Interviewer: A tryptophan sits on a helix of this target, the DUF1428 domain-containing protein from Rhodobacterales, in a site rich in methionines and phenylalanines. The binder is a nanobody of 126 residues.

The target sequence is: MAYTDLFIAPISAAKKDDYTAFCMETQKMILGYGALACSDFWPDDVPDGKLTSLPLAVMLEDGEAVTVGLVVWPDKATRDAGWEKMMSDASNMEMPFDGKRLIFGGFTTIAETRA

The starting nanobody is: QVQLVESGGGLVQAGGSLRLSCAASGRTSDIQVMGWYRQAPGKQRELVAAIDTRGTTGYGDFVKGRFTISRGNAKNTVYLQMNSLSVEDTAVYYCAASDHAFFRPYISHPDAYDYWGQGTQVTVSS

Co-folded model of the target and the binder:
Amino acid sequence: MAYTDLFIAPISAAKKDDYTAFCMETQKMILGYGALACSDFWPDDVPDGKLTSLPLAVMLEDGEAVTVGLVVWPDKATRDAGWEKMMSDASNMEMPFDGKRLIFGGFTTIAETRA
Amino acid sequence: QVQLVESGGGLVQAGGSLRLSCAASGRTSDIQVMGWYRQAPGKQRELVAAIDTRGTTGYGDFVKGRFTISRGNAKNTVYLQMNSLSVEDTAVYYCAASDHAFFRPYISHPDAYDYWGQGTQVTVSS
């Protein structure tokens, strides 16, 4: 039923407040496109890894924080339309991250349990 | 490793139409997004349109439905059909491509693109 996008990106640790403001602005846009929920996370306990890890996946550099974002959509059709509209609506938005190291993917829910 | 060649620019009267083409050569199998940017004298380069390998499109706000980006059959060619042109559309139009998948607002930023064409002049006369 629900469709989820996951984002992983490196952000300069010194820009945490700027990144938070950017996230809040983009979350409003995404909710306006019909998303059900948006969450963006700052690292707290993220292993460095050896073979693979979140830091390694984004080629994290010194002074950077690996961040995670989630967007929950009611269905894939709404999600696809939302991202199409964002390509235009965000054309003048300054981005606080290196988009070439952004990892992103869309996922269907296969199991979900609540407390 | 990717070369982009634009064509189709020129002089056109206001209200007219023009179709730009961009042909990619080299390691084109890695291209994930192609797009068109424009730059008028004294202004920053701005997104006109972009299209990814899945056919998802995006347009700059100023386009307002007048321009359409499309991909050619089986080839790494993109087209920009420009209708209802006005003097404000006068600019150098650049083809751009990226071999990275990217998402959200980054595709509207020129730094997202690794490969650029030489540009083609579009001049709209009143």
């Amino acid at each position: 039923m629900a469709y989820t996008d996951l984002f992983i990106a490196p952000i300069s640790a010194a820009k945490k407040d700027d990144y938070t403001a950017f996230c809040m602005e983009t979350q409003k846009m995404i909710l306006g496109y019909g998303a059900l929920a948006c969450s963006d996370f700052w690292p707290d306990d993220v292993p460095d890894g050896k073979l693979t890890s979140l830091p390694l996946a984004v080629m994290l550099e010194d002074g950077e924080a690996v961040t995670v974002g989630l967007v929950v959509w009611p269905d894939k059709a709404t999600r696809d339309a939302g991202w199409e509209k964002m390509m235009s609506d965000a054309s003048n938005m300054e981005m606080p991250f290196d988009g070439k190291r952004l990892i992103f993917g869309g996922f269907t829910t296969i199991a979900e349990t609540r407390a | 490793q990717v070369q982009l060649v634009e064509s189709g620019g020129g002089l056109v009267q206001a209200g007219g139409s023009l179709r730009l083409s961009c042909a990619a050569s080299g390691r084109t199998s890695d291209i994930q997004v192609m797009g068109w940017y424009r730059q008028a004298p004294g202004k920053q380069r701005e997104l006109v349109a972009a299209i990814d390998t899945r056919g998802t499109t995006g347009y700059g706000d100023f386009v307002k439905g007048r321009f359409t980006i499309s991909r050619g059959n089986a080839k790494n060619t993109v087209y920009l059909q420009m209708n209802s042109l006005s003097v404000e559309d006068t600019a150098v139009y650049y083809c751009a491509a990226s071999d990275h998948a990217f998402f959200r607002p980054y595709i509207s930023h020129p730094d997202a693109y690794d490969y650029w064409g030489q540009g083609t002049q579009v001049t709209v006369s009143s």

How should we read the comparisons?

Designer: The structures and the outcomes judged at their interfaces are all computed, not measured. Each variant is compared with the template, the best design so far. Numbering runs sequentially along each chain and follows no antibody scheme.

Interviewer: Does Y59N, in the binder's CDR2, favour or disfavour binding?

Designer: It is predicted to do neither. The starting design has no reliable placement on the target, so the tyrosine's contacts are unknown. The smaller, polar asparagine only grazes the target's helical M87 and S88. The starting design remains the template.

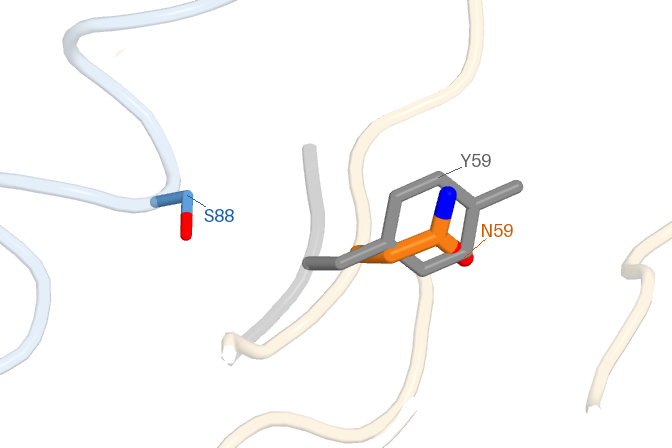
Y59N near target S88, with the old side chain in gray, the new one in orange and target residues in blue. The close-ups each come from a single predicted structure, whose polar contacts are dashed; the text follows the consensus of the predictions, so the two can differ.

Interviewer: Would F103M/Y106Q, in CDR3, be preferred over the template?

Designer: No, the template is predicted to bind better, and it stays. Two aromatic rings give way to a flexible methionine and a polar glutamine. Neither design is placed with confidence, so contacts cannot explain the loss, and neither substitution can be singled out.

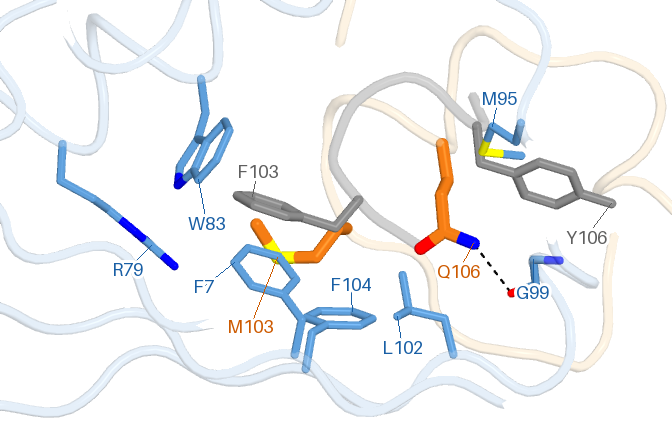
F103M/Y106Q with target F7, R79, W83, M95, G99, L102 and F104.

Interviewer: Does T56V, in CDR2, hurt binding?

Designer: No, predicted binding is essentially unchanged. Valine keeps threonine's branched shape while replacing its hydroxyl with a methyl group. The pose is uncertain with either residue, and the threonine is retained.

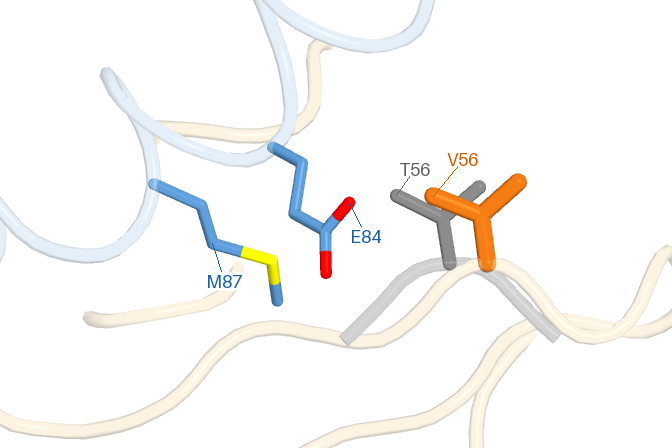
T56V with target E84 and M87.

Interviewer: Which better describes the A112L variant, in CDR3: a stronger binder than the template, or a weaker one?

Designer: A stronger one, in the prediction. With alanine there is no dependable pose, whereas the leucine rests against the target's loop residue M95 and helical G99. A longer hydrophobic side chain plausibly reaches both the methionine and the backbone that glycine leaves exposed. A112L joins the template.

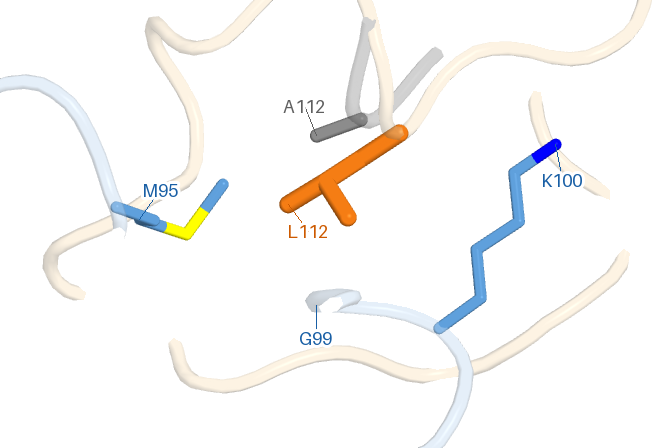
A112L with target M95, G99 and K100.

Interviewer: Is the effect of F103L on affinity positive, negative or null?

Designer: Negative, as modelled. In this template, the binder's F103 nestles among the target's F7 and F104, both on strands, W83 on the helix and L102 in a loop. Leucine keeps the aromatic partners but loses L102, and although the binder's R104 now lies against target W83, that does not compensate. The pocket probably suits a larger, flat ring, so F103 stays.

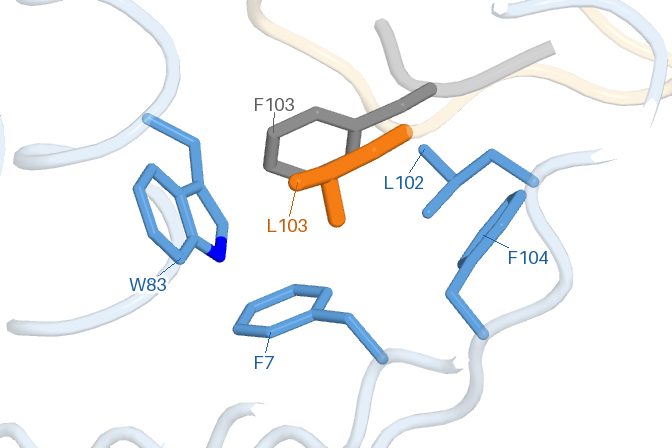
F103L with target F7, W83, L102 and F104.

Interviewer: Is T57G/D111E, spanning CDR2 and CDR3, predicted to be the better binder?

Designer: Yes, it is predicted better. The binder's T57 brushes target M87, while glycine makes no consistent contact. The binder's D111 lightly touches target K100, and the longer glutamate keeps that touch and just reaches target M95. Such faint contacts do not really explain the gain, and neither substitution is tested alone. Both are carried forward.

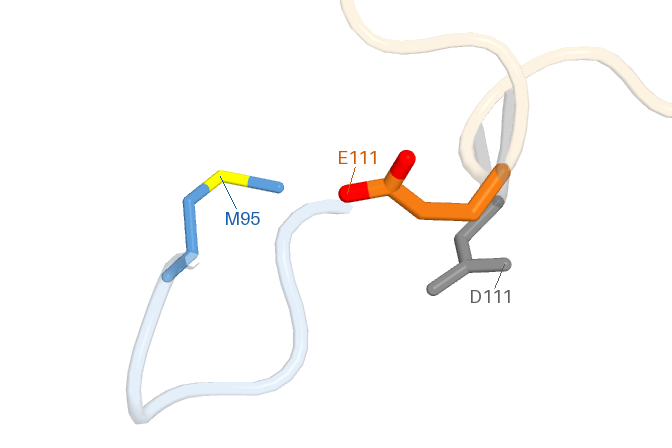
D111E with target M95.

Interviewer: Does A101M/F103V, in CDR3, favour or disfavour binding?

Designer: It strongly disfavours predicted binding. In the template, the binder's A101 skims target F104 and its F103 occupies the aromatic pocket. The variant no longer has a trustworthy pose. Valine may be too short for the pocket, or methionine too bulky beside it, but the effects cannot be separated. Neither is kept.

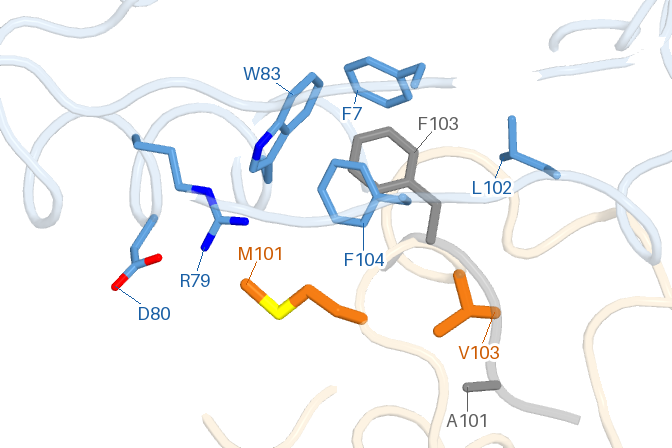
A101M/F103V with target F7, R79, D80, W83, L102 and F104.

Interviewer: Would P105E, also in CDR3, be preferred for engaging the target?

Designer: No, the template is expected to bind far better. The binder's P105 lies against the target's helical W83 and M86. Glutamate keeps only M86, and the binder's F103 also loses its contact with target L102. Proline likely offers both a nonpolar surface for the tryptophan and a rigid backbone that positions its neighbours, while a flexible, charged residue offers neither. The proline stays.

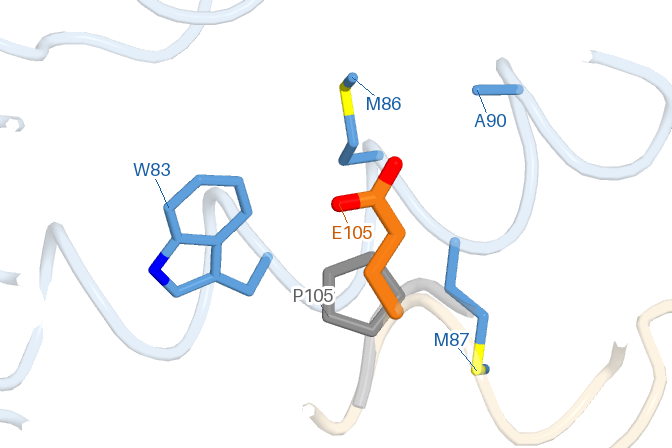
P105E with target W83, M86, M87 and A90.

Interviewer: Does F102W, in the same loop, hurt binding?

Designer: No, computed binding is about the same. Phenylalanine and tryptophan each make only glancing contact with target F104, so the bigger ring appears to add little. A salt bridge forms between the binder's R104 and target E84, but with no net benefit, and the template is unchanged.

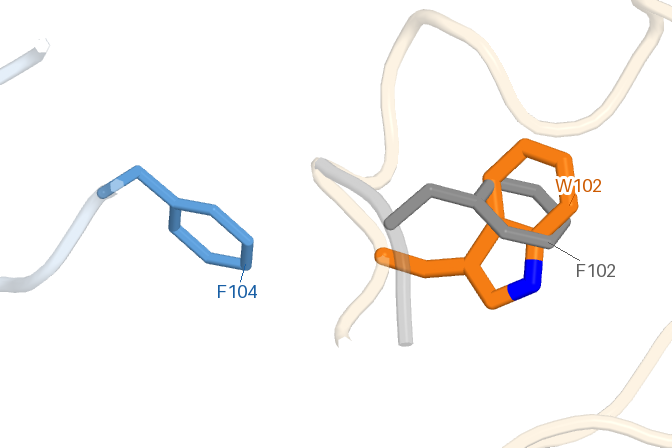
F102W with target F104.

Interviewer: Is the CDR3 variant H100Q/L112W a stronger binder than the template, or a weaker one?

Designer: A much weaker one, by prediction. At binder position 100, glutamine leans on target K100 just as histidine does. The tryptophan keeps leucine's partners, target M95 and G99, and adds D98 and K100, while the binder's H109 gains contact with target M93. However, the binder's framework D61 comes close to target D89, bringing like charges together. That repulsion, or strain from fitting the large ring, may outweigh the added contacts. The cost cannot be assigned to either substitution, and both are dropped.

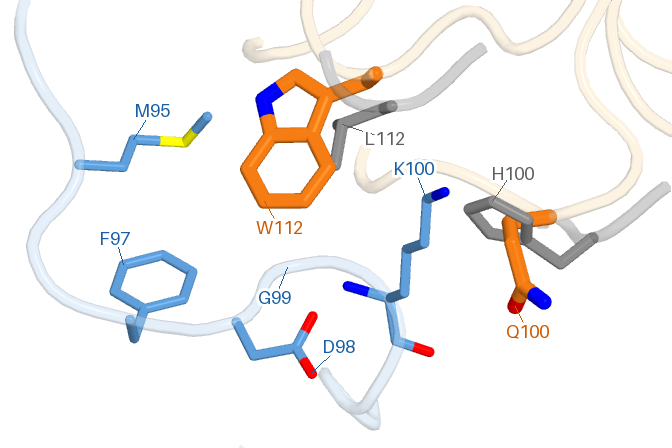
H100Q/L112W with target M95, F97, D98, G99 and K100.

Interviewer: Is the effect of L112V on affinity positive, negative or null?

Designer: The predicted effect is negative. Valine gives up leucine's packing against target M95 and G99 and merely brushes K100. Since alanine also ranks below leucine here, the position seems to need reach as well as hydrophobicity. Leucine stays.

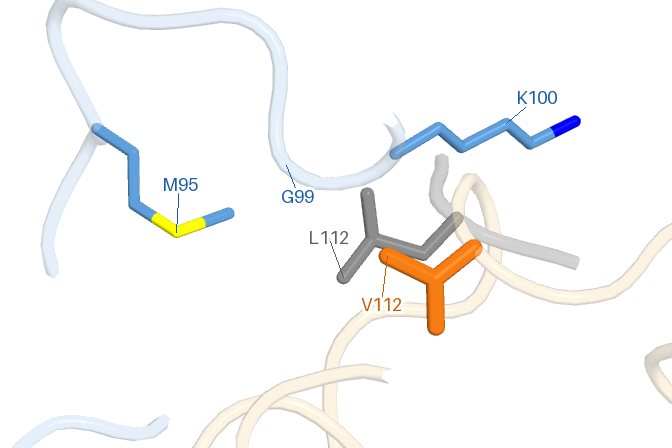
L112V with target M95, G99 and K100.

Interviewer: Is S108H, in CDR3, predicted to be the better binder?

Designer: No, it is predicted comparable. Serine hardly reaches target M87 and S91. Histidine packs against both and hydrogen bonds to the M87 backbone, while the binder's L112 gains contact with target K100. These additions leave the level result unexplained, and the template keeps serine.

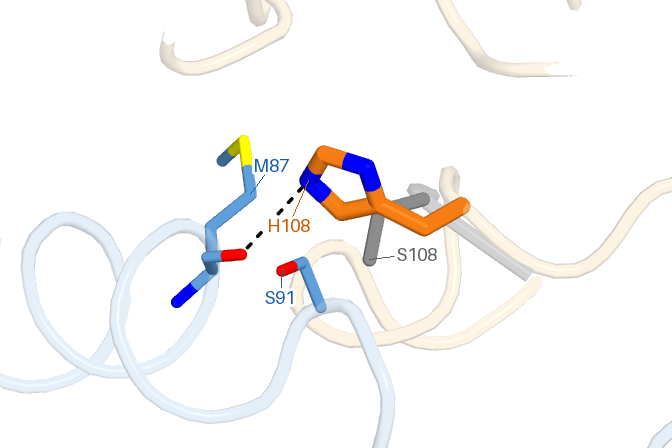
S108H with target M87 and S91.

Interviewer: Does P105G favour or disfavour binding?

Designer: It disfavours binding in the model. Proline's packing against target W83 and M86 gives way to light touches on those residues and on M87 and A90, though the binder's F103 picks up M86. As with glutamate, losing the ring's surface and rigidity is a plausible cause. Glycine costs less, perhaps because it brings no charge to a nonpolar patch. Proline is retained.

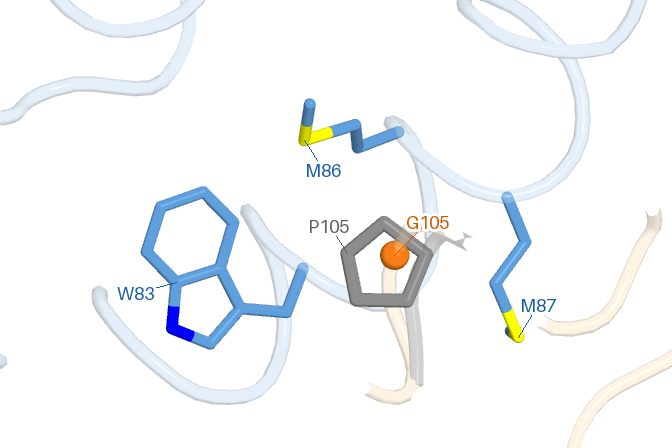
P105G with target W83, M86 and M87.

Interviewer: Would F102I be preferred over the template?

Designer: Yes, it is predicted to bind far better, and it becomes the template. Isoleucine only skims target F104, as phenylalanine does. The neighbouring binder residue A101 now packs against that ring, while the binder's H109 loses a hydrogen bond to the backbone of target M93. A smaller, branched side chain may let the loop settle in a way that phenylalanine and tryptophan do not, but the contacts alone do not account for so large a gain.

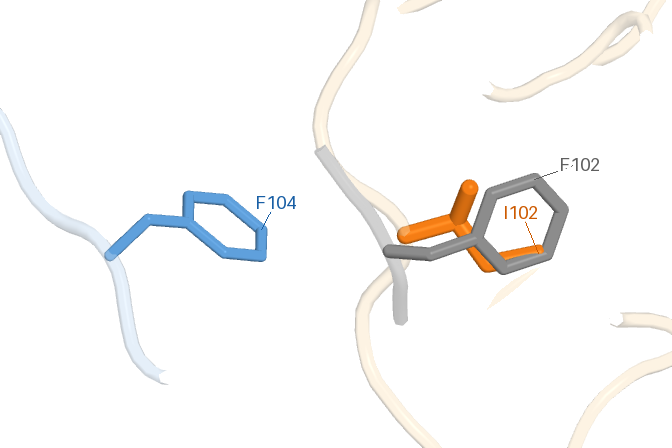
F102I with target F104.

Interviewer: Does F103Y hurt binding?

Designer: Yes, it is predicted to hurt. Tyrosine meets the same target residues as phenylalanine, namely F7, W83, L102 and F104, so no lost contact explains it. One inference is that its hydroxyl is costly to bury in a hydrophobic pocket. Phenylalanine stays.

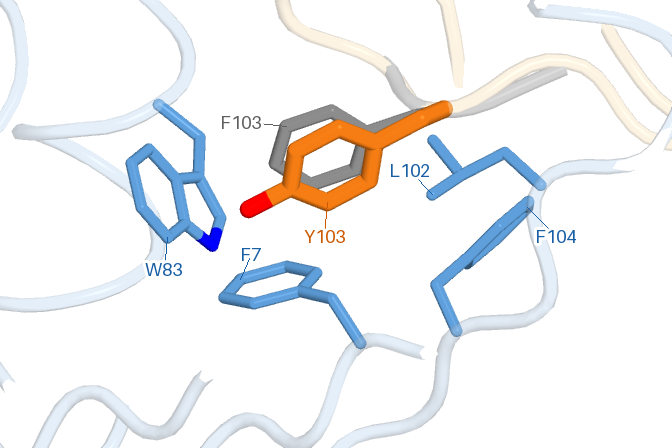
F103Y with target F7, W83, L102 and F104.

Interviewer: Which design ranks best overall?

Designer: The one carrying T57G/F102I/D111E/A112L. Its predicted binding is far better than that of the start, and its interface is modelled with confidence.

Its sequence is: QVQLVESGGGLVQAGGSLRLSCAASGRTSDIQVMGWYRQAPGKQRELVAAIDTRGTGGYGDFVKGRFTISRGNAKNTVYLQMNSLSVEDTAVYYCAASDHAIFRPYISHPELYDYWGQGTQVTVSS

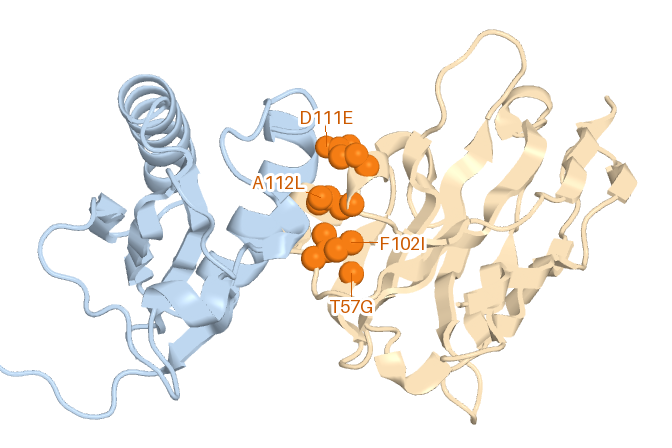
The whole final complex, with the target in pale blue, the binder in pale orange and the side chains that differ from the start as orange spheres.

Interviewer: What does this target want from a binder?

Designer: The predictions favour a largely hydrophobic interface carried by CDR3. At its centre they favour phenylalanine at binder position 103, among target F7, W83, L102 and F104, and proline at 105, against target W83 and M86. They also favour leucine at 112, reaching target M95 and G99, and isoleucine over an aromatic residue at 102, beside the binder's A101. Glycine at 57 and glutamate at 111 are supported only as a pair.

In the final model, the binder's Y106 lies against target M95, F97 and L102, its I107 against M87, its H109 against M95 and its H100 against K100. Salt bridges join binder R104 to target E84 and binder D114 to target K100, and binder D61 hydrogen bonds to target S88. None of these binder residues is varied alone, so their individual worth is unknown.

The predictions argue against a smaller or hydroxyl-bearing side chain at binder position 103, glutamate or glycine at 105, and a short side chain at 112. They also caution against adding bulk simply to make more contacts, since variants that touch more of the target can rank the same or much lower.